The target is an HTH hxlR-type domain-containing protein from Bacilli, or possibly one domain of it.

Target sequence: MQMIQGKWKIMIMFKLNEPGQHRFGELERHIQDVSHKTLTNQLRQLEDDGLIARHDFQTAEPHVEYELTDNGKSIMPVLDAICDWGDTHVDPKLIDRSLCDE

Starting nanobody, numbered sequentially along the chain: QVQLQESGGGSVQAGGSLRLSCVASGSISSILPMDWYRQAPGKQRELVAGITSKGFTRYGDFVKGRFTISRDNAKNTVYLQMDSLKPEDTAVYYCAADVQDPDGDWGRYWGHGTQVTVSS

Predicted complex (target, then binder):
């Protein structure tokens, strides 16, 4: 259960590290098999941990975007390093569902 | 039901200070972000400050160190200390929070707003 939740957070952070604007619907379509409720909960937890920011533009049409904070950006090299280490030093069969399978 | 209630608004002279409070009450499992927004007549609502349950803060660019957000998690209360107020800060200030109910569902709640008026 917790490993699955960590997988969602890592996948969200990798997606938000890509250039461009990131709305909820884009994240939901991009991250395979995540439910609306799960994605909402994961985004709230990431926001509460100071890793992402939620921007509510309060326009006539609903417009909410997500981005990495400075803290969130700072952890991305660590996540990349963990994924690279896993690919290099761990049995590929064991790491198919590792931190990077997210 | 969840209710947010702002207080502390009023009229002050330019250069003055005000302290806003917002209390969340009702059927609450968790409140993670608590934010202050403001809206001047004819303008869109804009973020003033936000604070997470773990104390991470953010501020709108116009704040420039004049305002300080804080929260008391035990009282479900967020505060906004506003110093060095300018006439441009005149607006209705709204409290907002993301609240998780006992079923695990999230909702965003807004207070009624409190008027802040800064005279030159």
């Amino acid at each position: 259960m917790q490993m699955i939740q960590g997988k969602w957070k890592i996948m969200i952070m990798f997606k938000l590290n890509e250039p461009g604007q990131h709305r909820f619907g884009e994240l939901e379509r991009h991250i395979q098999d995540v439910s609306h409720k799960t994605l909402t909960n994961q985004l709230r937890q990431l926001e509460d941990d100071g890793l992402i920011a939620r921007h509510d533009f309060q326009t006539a049409e609903p417009h909410v975007e997500y981005e990495l904070t400075d803290n969130g950006k700072s952890i991305m090299p660590v996540l990349d390093a963990i994924c690279d280490w896993g690919d290099t030093h761990v049995d590929p069969k064991l790491i198919d569902r590792s931190l990077c399978d997210e | 039901q969840v209710q947010l209630q702002e207080s502390g608004g009023g009229s002050v002279q330019a250069g003055g200070s005000l302290r806003l409070s917002c209390v969340a009450s009702g059927s609450i499992s968790s409140i993670l972000p608590m934010d202050w927004y403001r809206q001047a007549p004819g303008k869109q609502r804009e973020l003033v400050a936000g604070i997470t349950s773990k104390g991470f803060t953010r501020y709108g660019d116009f704040v420039k160190g004049r305002f300080t957000i804080s929260r008391d998690n035990a009282k479900n209360t967020v505060y906004l200390q506003m110093d060095s107020l300018k006439p441009e800060d005149t607006a209705v200030y709204y409290c907002a929070a993301d609240v998780q109910d006992p079923d695990g569902d999230w909702g965003r709640y807004w207070g009624h707003g409190t008027q802040v008026t800064v005279s030159s």

All structures and binding effects described here came from computer prediction, not from experiments at the bench.

The first variant swapped R to F at position 58, in CDR2, and gave a predicted gain. The arginine had hydrogen-bonded to the backbone of target R54. The phenylalanine instead rested against target A53 and T69, small side chains that plausibly suit a flat, uncharged ring. Binder Y37 took over the bond to the R54 backbone and packed against target D56, while binder Q44 reached target F57. Binder L32 and P33, in CDR1, lost their packing. This variant became the template.

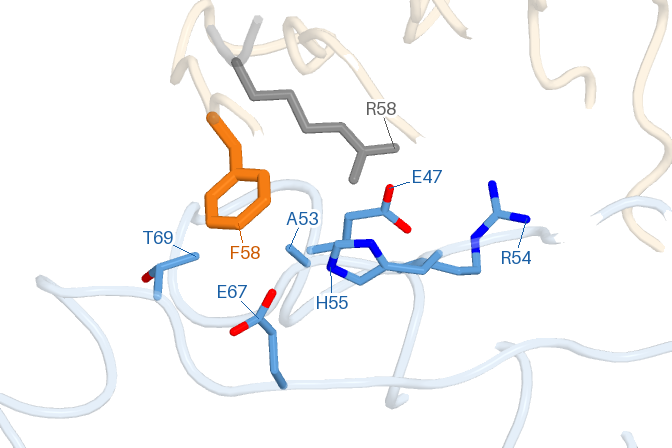
R to F at binder position 58 near target A53, R54 and T69, with the old side chain in gray, the new one in orange and target residues in blue. Only one of the repeated predictions is pictured each time, with dashes for its possible hydrogen bonds; only those that persist from model to model count as bonds in the text.

Three swaps came together next: F to M at position 58, G to V at 104 and W to F at 106. The result was a large predicted loss, and the model could not place the nanobody reliably. In the template, the CDR3 residue W106 lay against target T40 and R44 and hydrogen-bonded to N41, a bond phenylalanine cannot make. The variant also gave up the ring at 58 and added bulk at 104, so no one swap could be blamed.

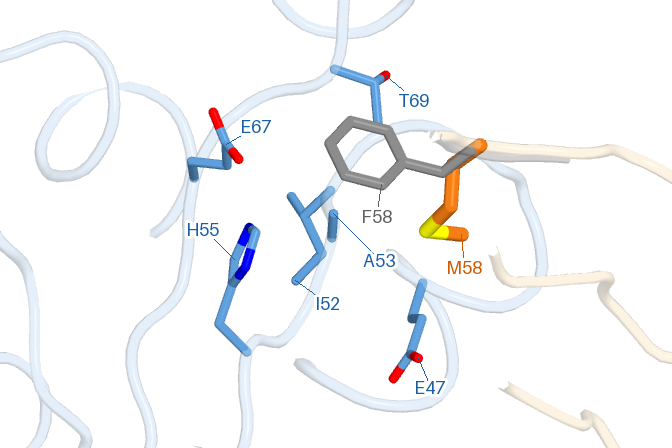
F to M at position 58, overlaid on the earlier pose beside target A53, E67 and T69.

With D to W at position 98, in CDR3, the nanobody was predicted to bind far worse. The template's aspartate formed salt bridges with target R44 and R54, despite sitting near the negative target E47. Tryptophan is bulky and neutral, and losing that charge pairing may be why no dependable binding position emerged.

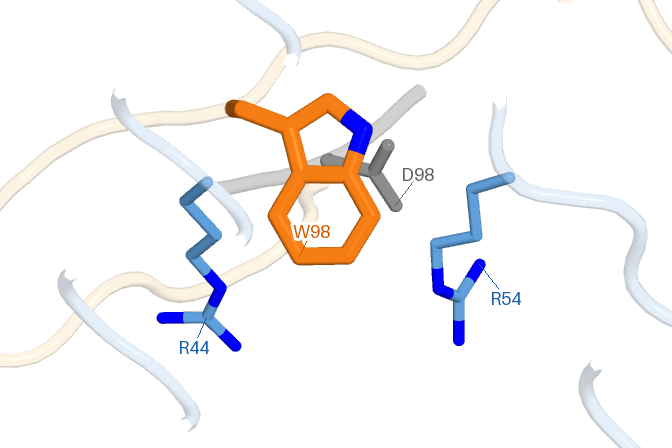
D to W at position 98, shown with target R44 and R54.

Swapping R to Y at position 108, also in CDR3, brought a large predicted loss. The arginine had mixed surroundings, with a salt bridge to target D56 but a like charge nearby in target R54. Tyrosine removed both the attraction and the repulsion. The resulting complex was too uncertain to show why that trade went badly here.

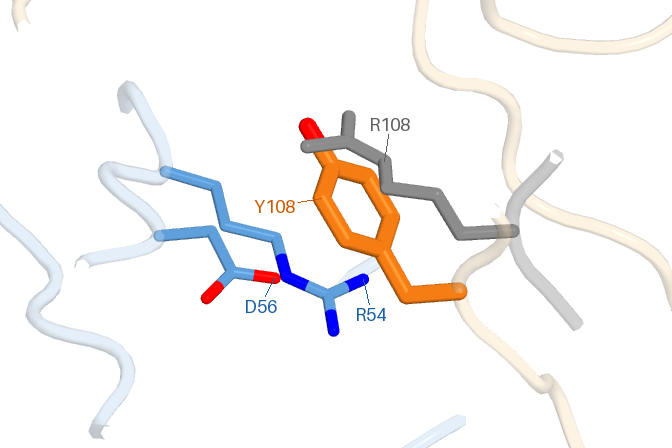
R to Y at position 108, next to target R54 and D56.

The variant with D to N at position 98 was predicted to bind much worse, and its placement was unreliable. Asparagine has nearly the shape of aspartate but no charge, which suggested that the attraction to target R44 and R54 mattered more than simply filling the space.

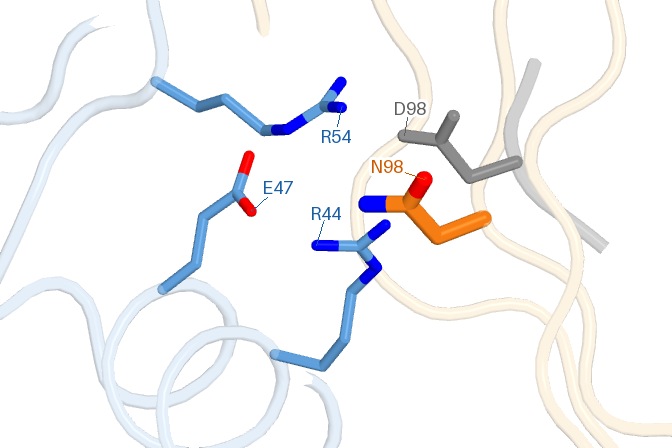
D to N at position 98, among target R44, E47 and R54.

G to L at position 104 produced a predicted loss. This CDR3 glycine only grazed target K37 and N41, and the leucine made no consistent contact with the target. It added a greasy side chain beside polar residues with nothing evident in return.

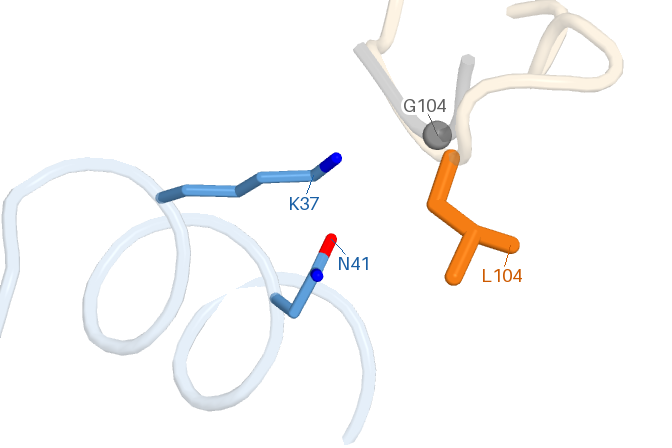
G to L at position 104, with target K37 and N41.

A swap of F to V at position 56, in CDR2, led to a large predicted loss. The phenylalanine had covered D49 and G50 of the target. Glycine leaves the backbone exposed for a ring to lie on, and a short, branched valine probably could not cover the same area, though the model gave no trustworthy complex to check.

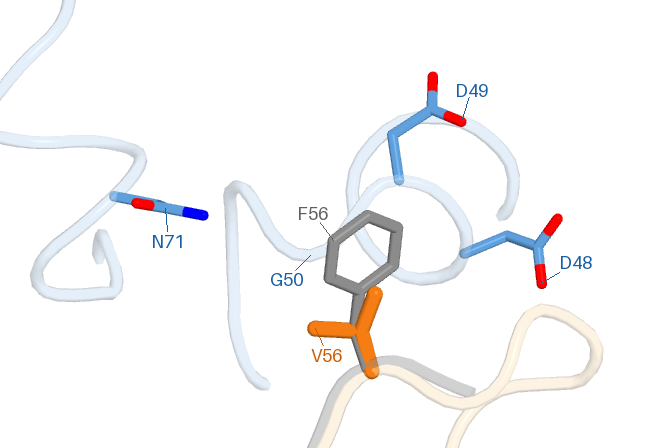
F to V at position 56, superimposed on the earlier pose near target D49 and G50.

With T to S at position 52, in CDR2, the nanobody was predicted to bind better. Serine kept the hydroxyl group, and like threonine it packed against target D48 and hydrogen-bonded to its backbone. Elsewhere, binder D35 no longer sat close to the similarly charged target E47. That relief may have helped, but the local contacts did not explain the gain. This became the new template, carrying S52 and F58.

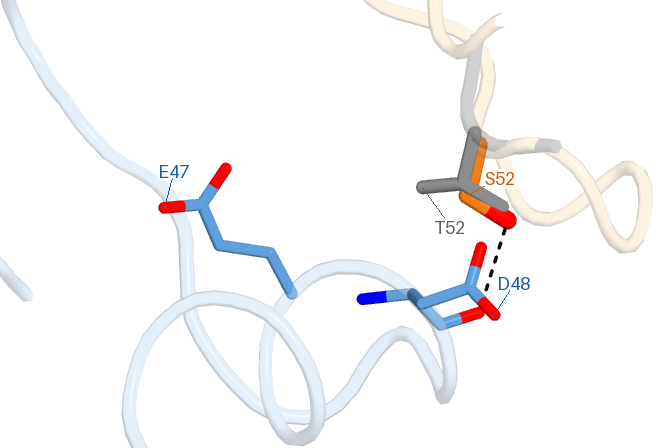
T to S at position 52, beside target E47 and D48.

Combining F to Y at position 56, D to W at 98 and R to Y at 108 gave a large predicted loss. No convincing complex formed. The variant lacked the side chains that had made salt bridges to target R44, R54 and D56, and two of its swaps had already fared badly alone, so it said little about tyrosine at 56.

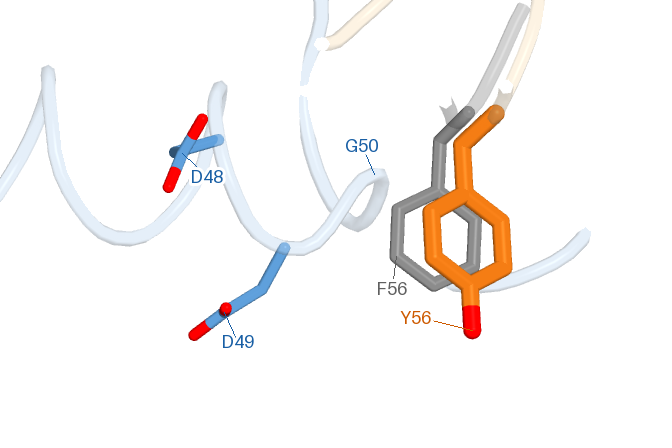
F to Y at position 56, laid over the earlier pose with target D48, D49 and G50.

G to A at position 104 was predicted to bind far worse. Alanine brushed target K37 and N41 just as glycine had, but its neighbors suffered: binder D103 lost its backbone hydrogen bond to K37, and binder W106 lost its bond to N41. Binder D35 was again close to target E47, and new packing of binder W110 on target D56 did not compensate. Glycine allows backbone angles that other residues resist, so even one methyl group may have reshaped the loop.

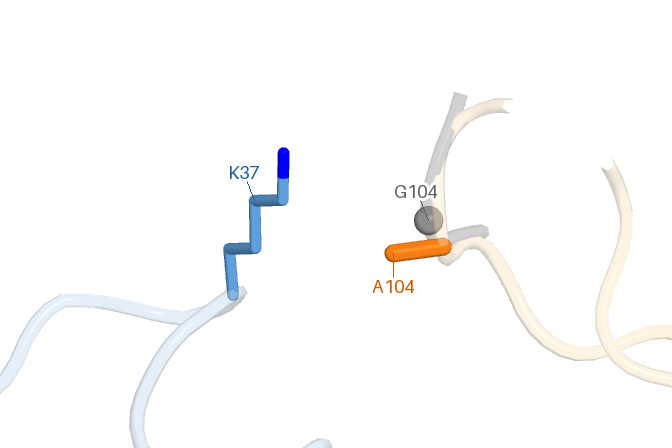
G to A at position 104, near target K37.

D to W at position 98, now on the template with S52, again gave a large predicted loss. The aspartate still bridged target R44 and R54 in this template, and without it the nanobody's position was once more unresolved.

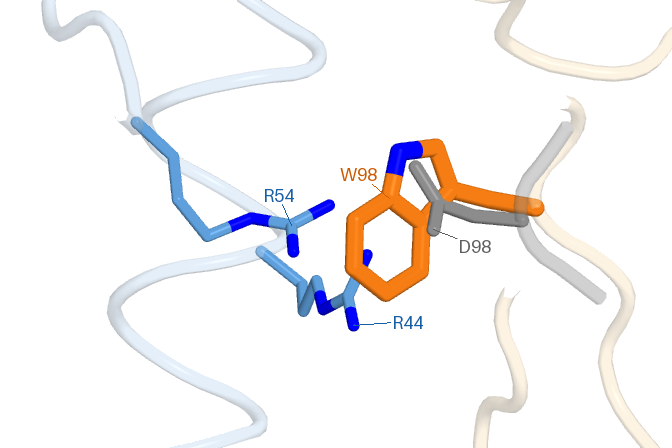
D to W at position 98, placed on the earlier pose with target R44 and R54.

R to Y at position 108 was also retried on this template and was predicted to bind much worse. It gave up the salt bridge to target D56, and the complex was too doubtful to reveal any replacement contact.

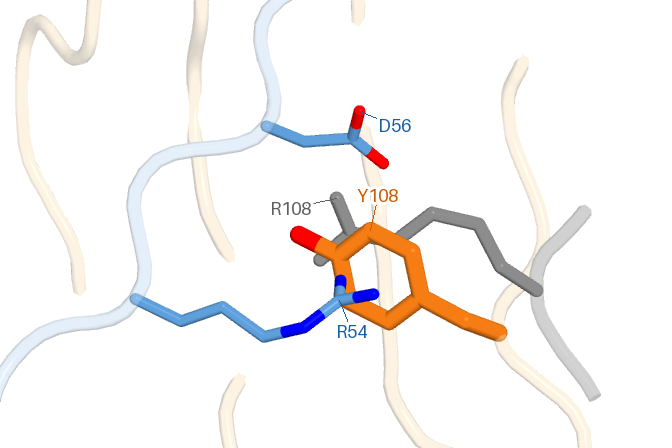
R to Y at position 108, drawn with target R54 and D56.

Swapping D to S at position 98 caused a large predicted loss, with no settled placement. Small, polar serine did no better than asparagine or tryptophan. What all three lacked was a negative charge to offer target R44 and R54.

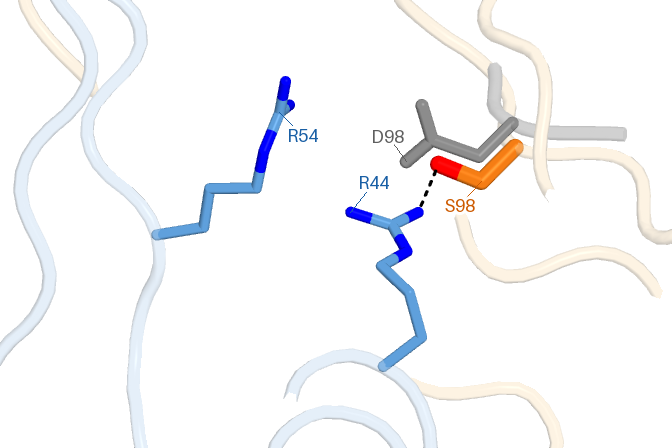
D to S at position 98, alongside target R44 and R54.

A variant with L to G at position 32, F to Y at 56 and D to W at 98 was predicted to bind far worse. The template's L32 had no lasting contact with the target, and tyrosine preserved a ring at 56. The missing aspartate was therefore the likeliest cause, although the uncertain complex could not separate the three swaps.

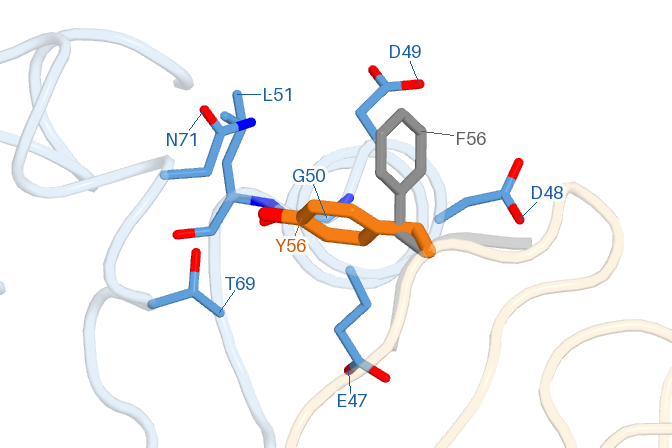
F to Y at position 56, overlaid on the earlier pose near target D49, G50 and N71.

F to A at position 58, W to Q at 106 and R to Q at 108 together produced a large predicted loss. They removed the ring lying on target A53, E67 and T69, the ring lying on target R44, and the salt bridge to target D56. The model found no reliable fit, and the share of each swap was unknown.

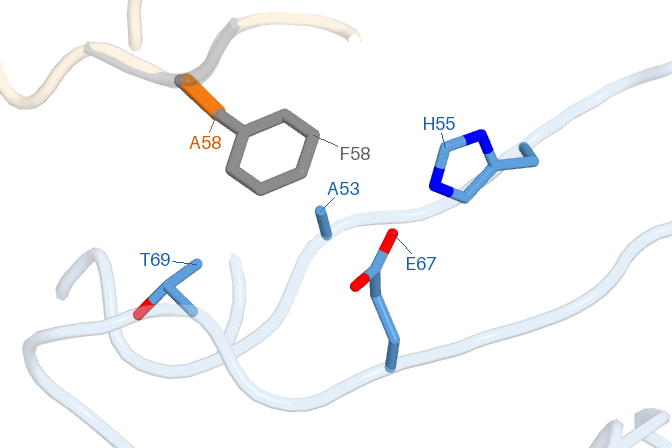
F to A at position 58, superimposed on the earlier pose with target A53, E67 and T69.

Repeating D to N at position 98 on the current template gave another large predicted loss and another uncertain complex. As before, a neutral amide seemed a poor substitute for the charge facing target R44 and R54.

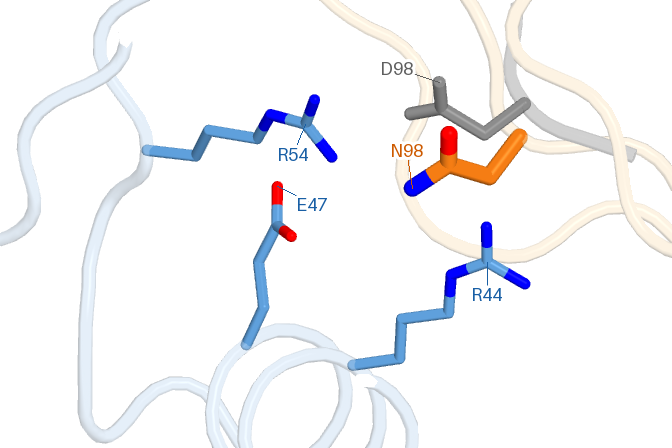
D to N at position 98, with target R44, E47 and R54 around it.

With G to Q at position 104, the nanobody was predicted to bind much worse. Glutamine could in principle hydrogen-bond to target K37 or N41, yet no credible placement appeared. Small, greasy and polar replacements had all lost ground, hinting that the loop depended on glycine's flexibility.

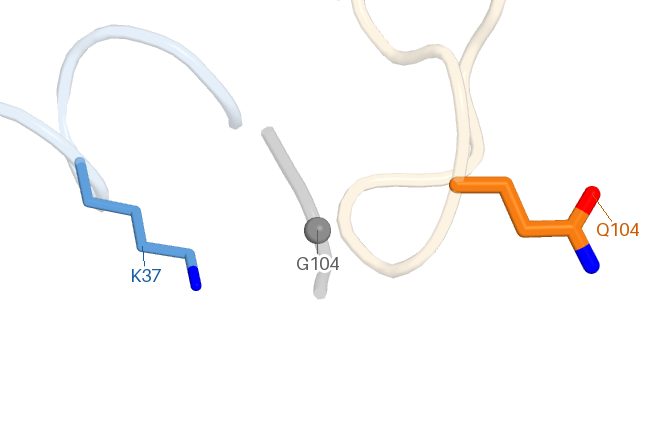
G to Q at position 104, laid over the earlier pose near target K37.

The combination of L to G at position 32, F to Y at 56 and R to Y at 108 gave a predicted gain. G32 lightly touched target D48, and neighboring binder P33 packed on target E47 and D48, perhaps because glycine let CDR1 settle closer. Y56 kept the ring's place over target D49 and G50. Y108 packed against target R54, replacing a repulsion with the kind of contact aromatic rings often make with arginine.

There were costs too. Binder D98 lost its bridge to target R54 but kept the one to R44, binder D103 lost its bond to target K37, binder K54 stopped packing on target D48, and binder D35 returned to the vicinity of target E47. Since tyrosine at 108 had twice lost on its own, its effect apparently depended on its companions, and no single swap could take the credit. All three were kept.

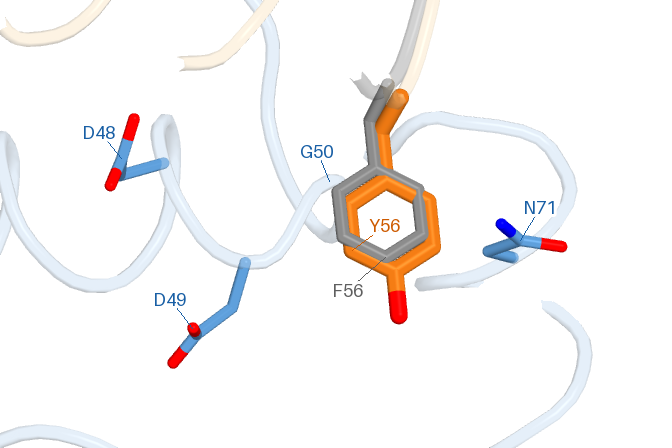
F to Y at position 56, beside target D48, D49, G50 and N71.

That variant was the best overall, carrying G32, S52, Y56, F58 and Y108. It was predicted to bind far better than the starting nanobody, with moderate confidence in the modelled interface.

Final sequence: QVQLQESGGGSVQAGGSLRLSCVASGSISSIGPMDWYRQAPGKQRELVAGISSKGYTFYGDFVKGRFTISRDNAKNTVYLQMDSLKPEDTAVYYCAADVQDPDGDWGYYWGHGTQVTVSS

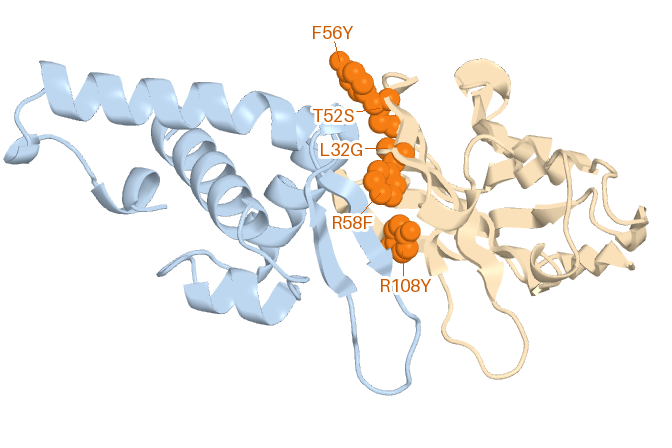
The whole final complex, with the target in pale blue, the binder in pale orange and side chains that differ from the start as orange spheres.

Against this target, the predictions favor a negative charge at binder position 98, paired with target R44. They favor aromatic rings at 56, over target D49 and G50, and at 58, over target A53, E67 and T69. They also favor serine over threonine at 52, bonded to the backbone of target D48, and glycine at 104. Tyrosine at 108, against target R54, was favored only together with G32 and Y56.

Other contacts in the best model were never tested by single swaps. Binder S53 and K54 engaged target D48 and D49, binder W106 lay on target R44, and framework residues Y37, Q44, R45, L47 and W110 met the target stretch from R54 to Q58. The predictions argue against neutralizing position 98, shrinking the ring at 56 or adding a side chain at 104, and against dismissing a swap after seeing it in only one setting.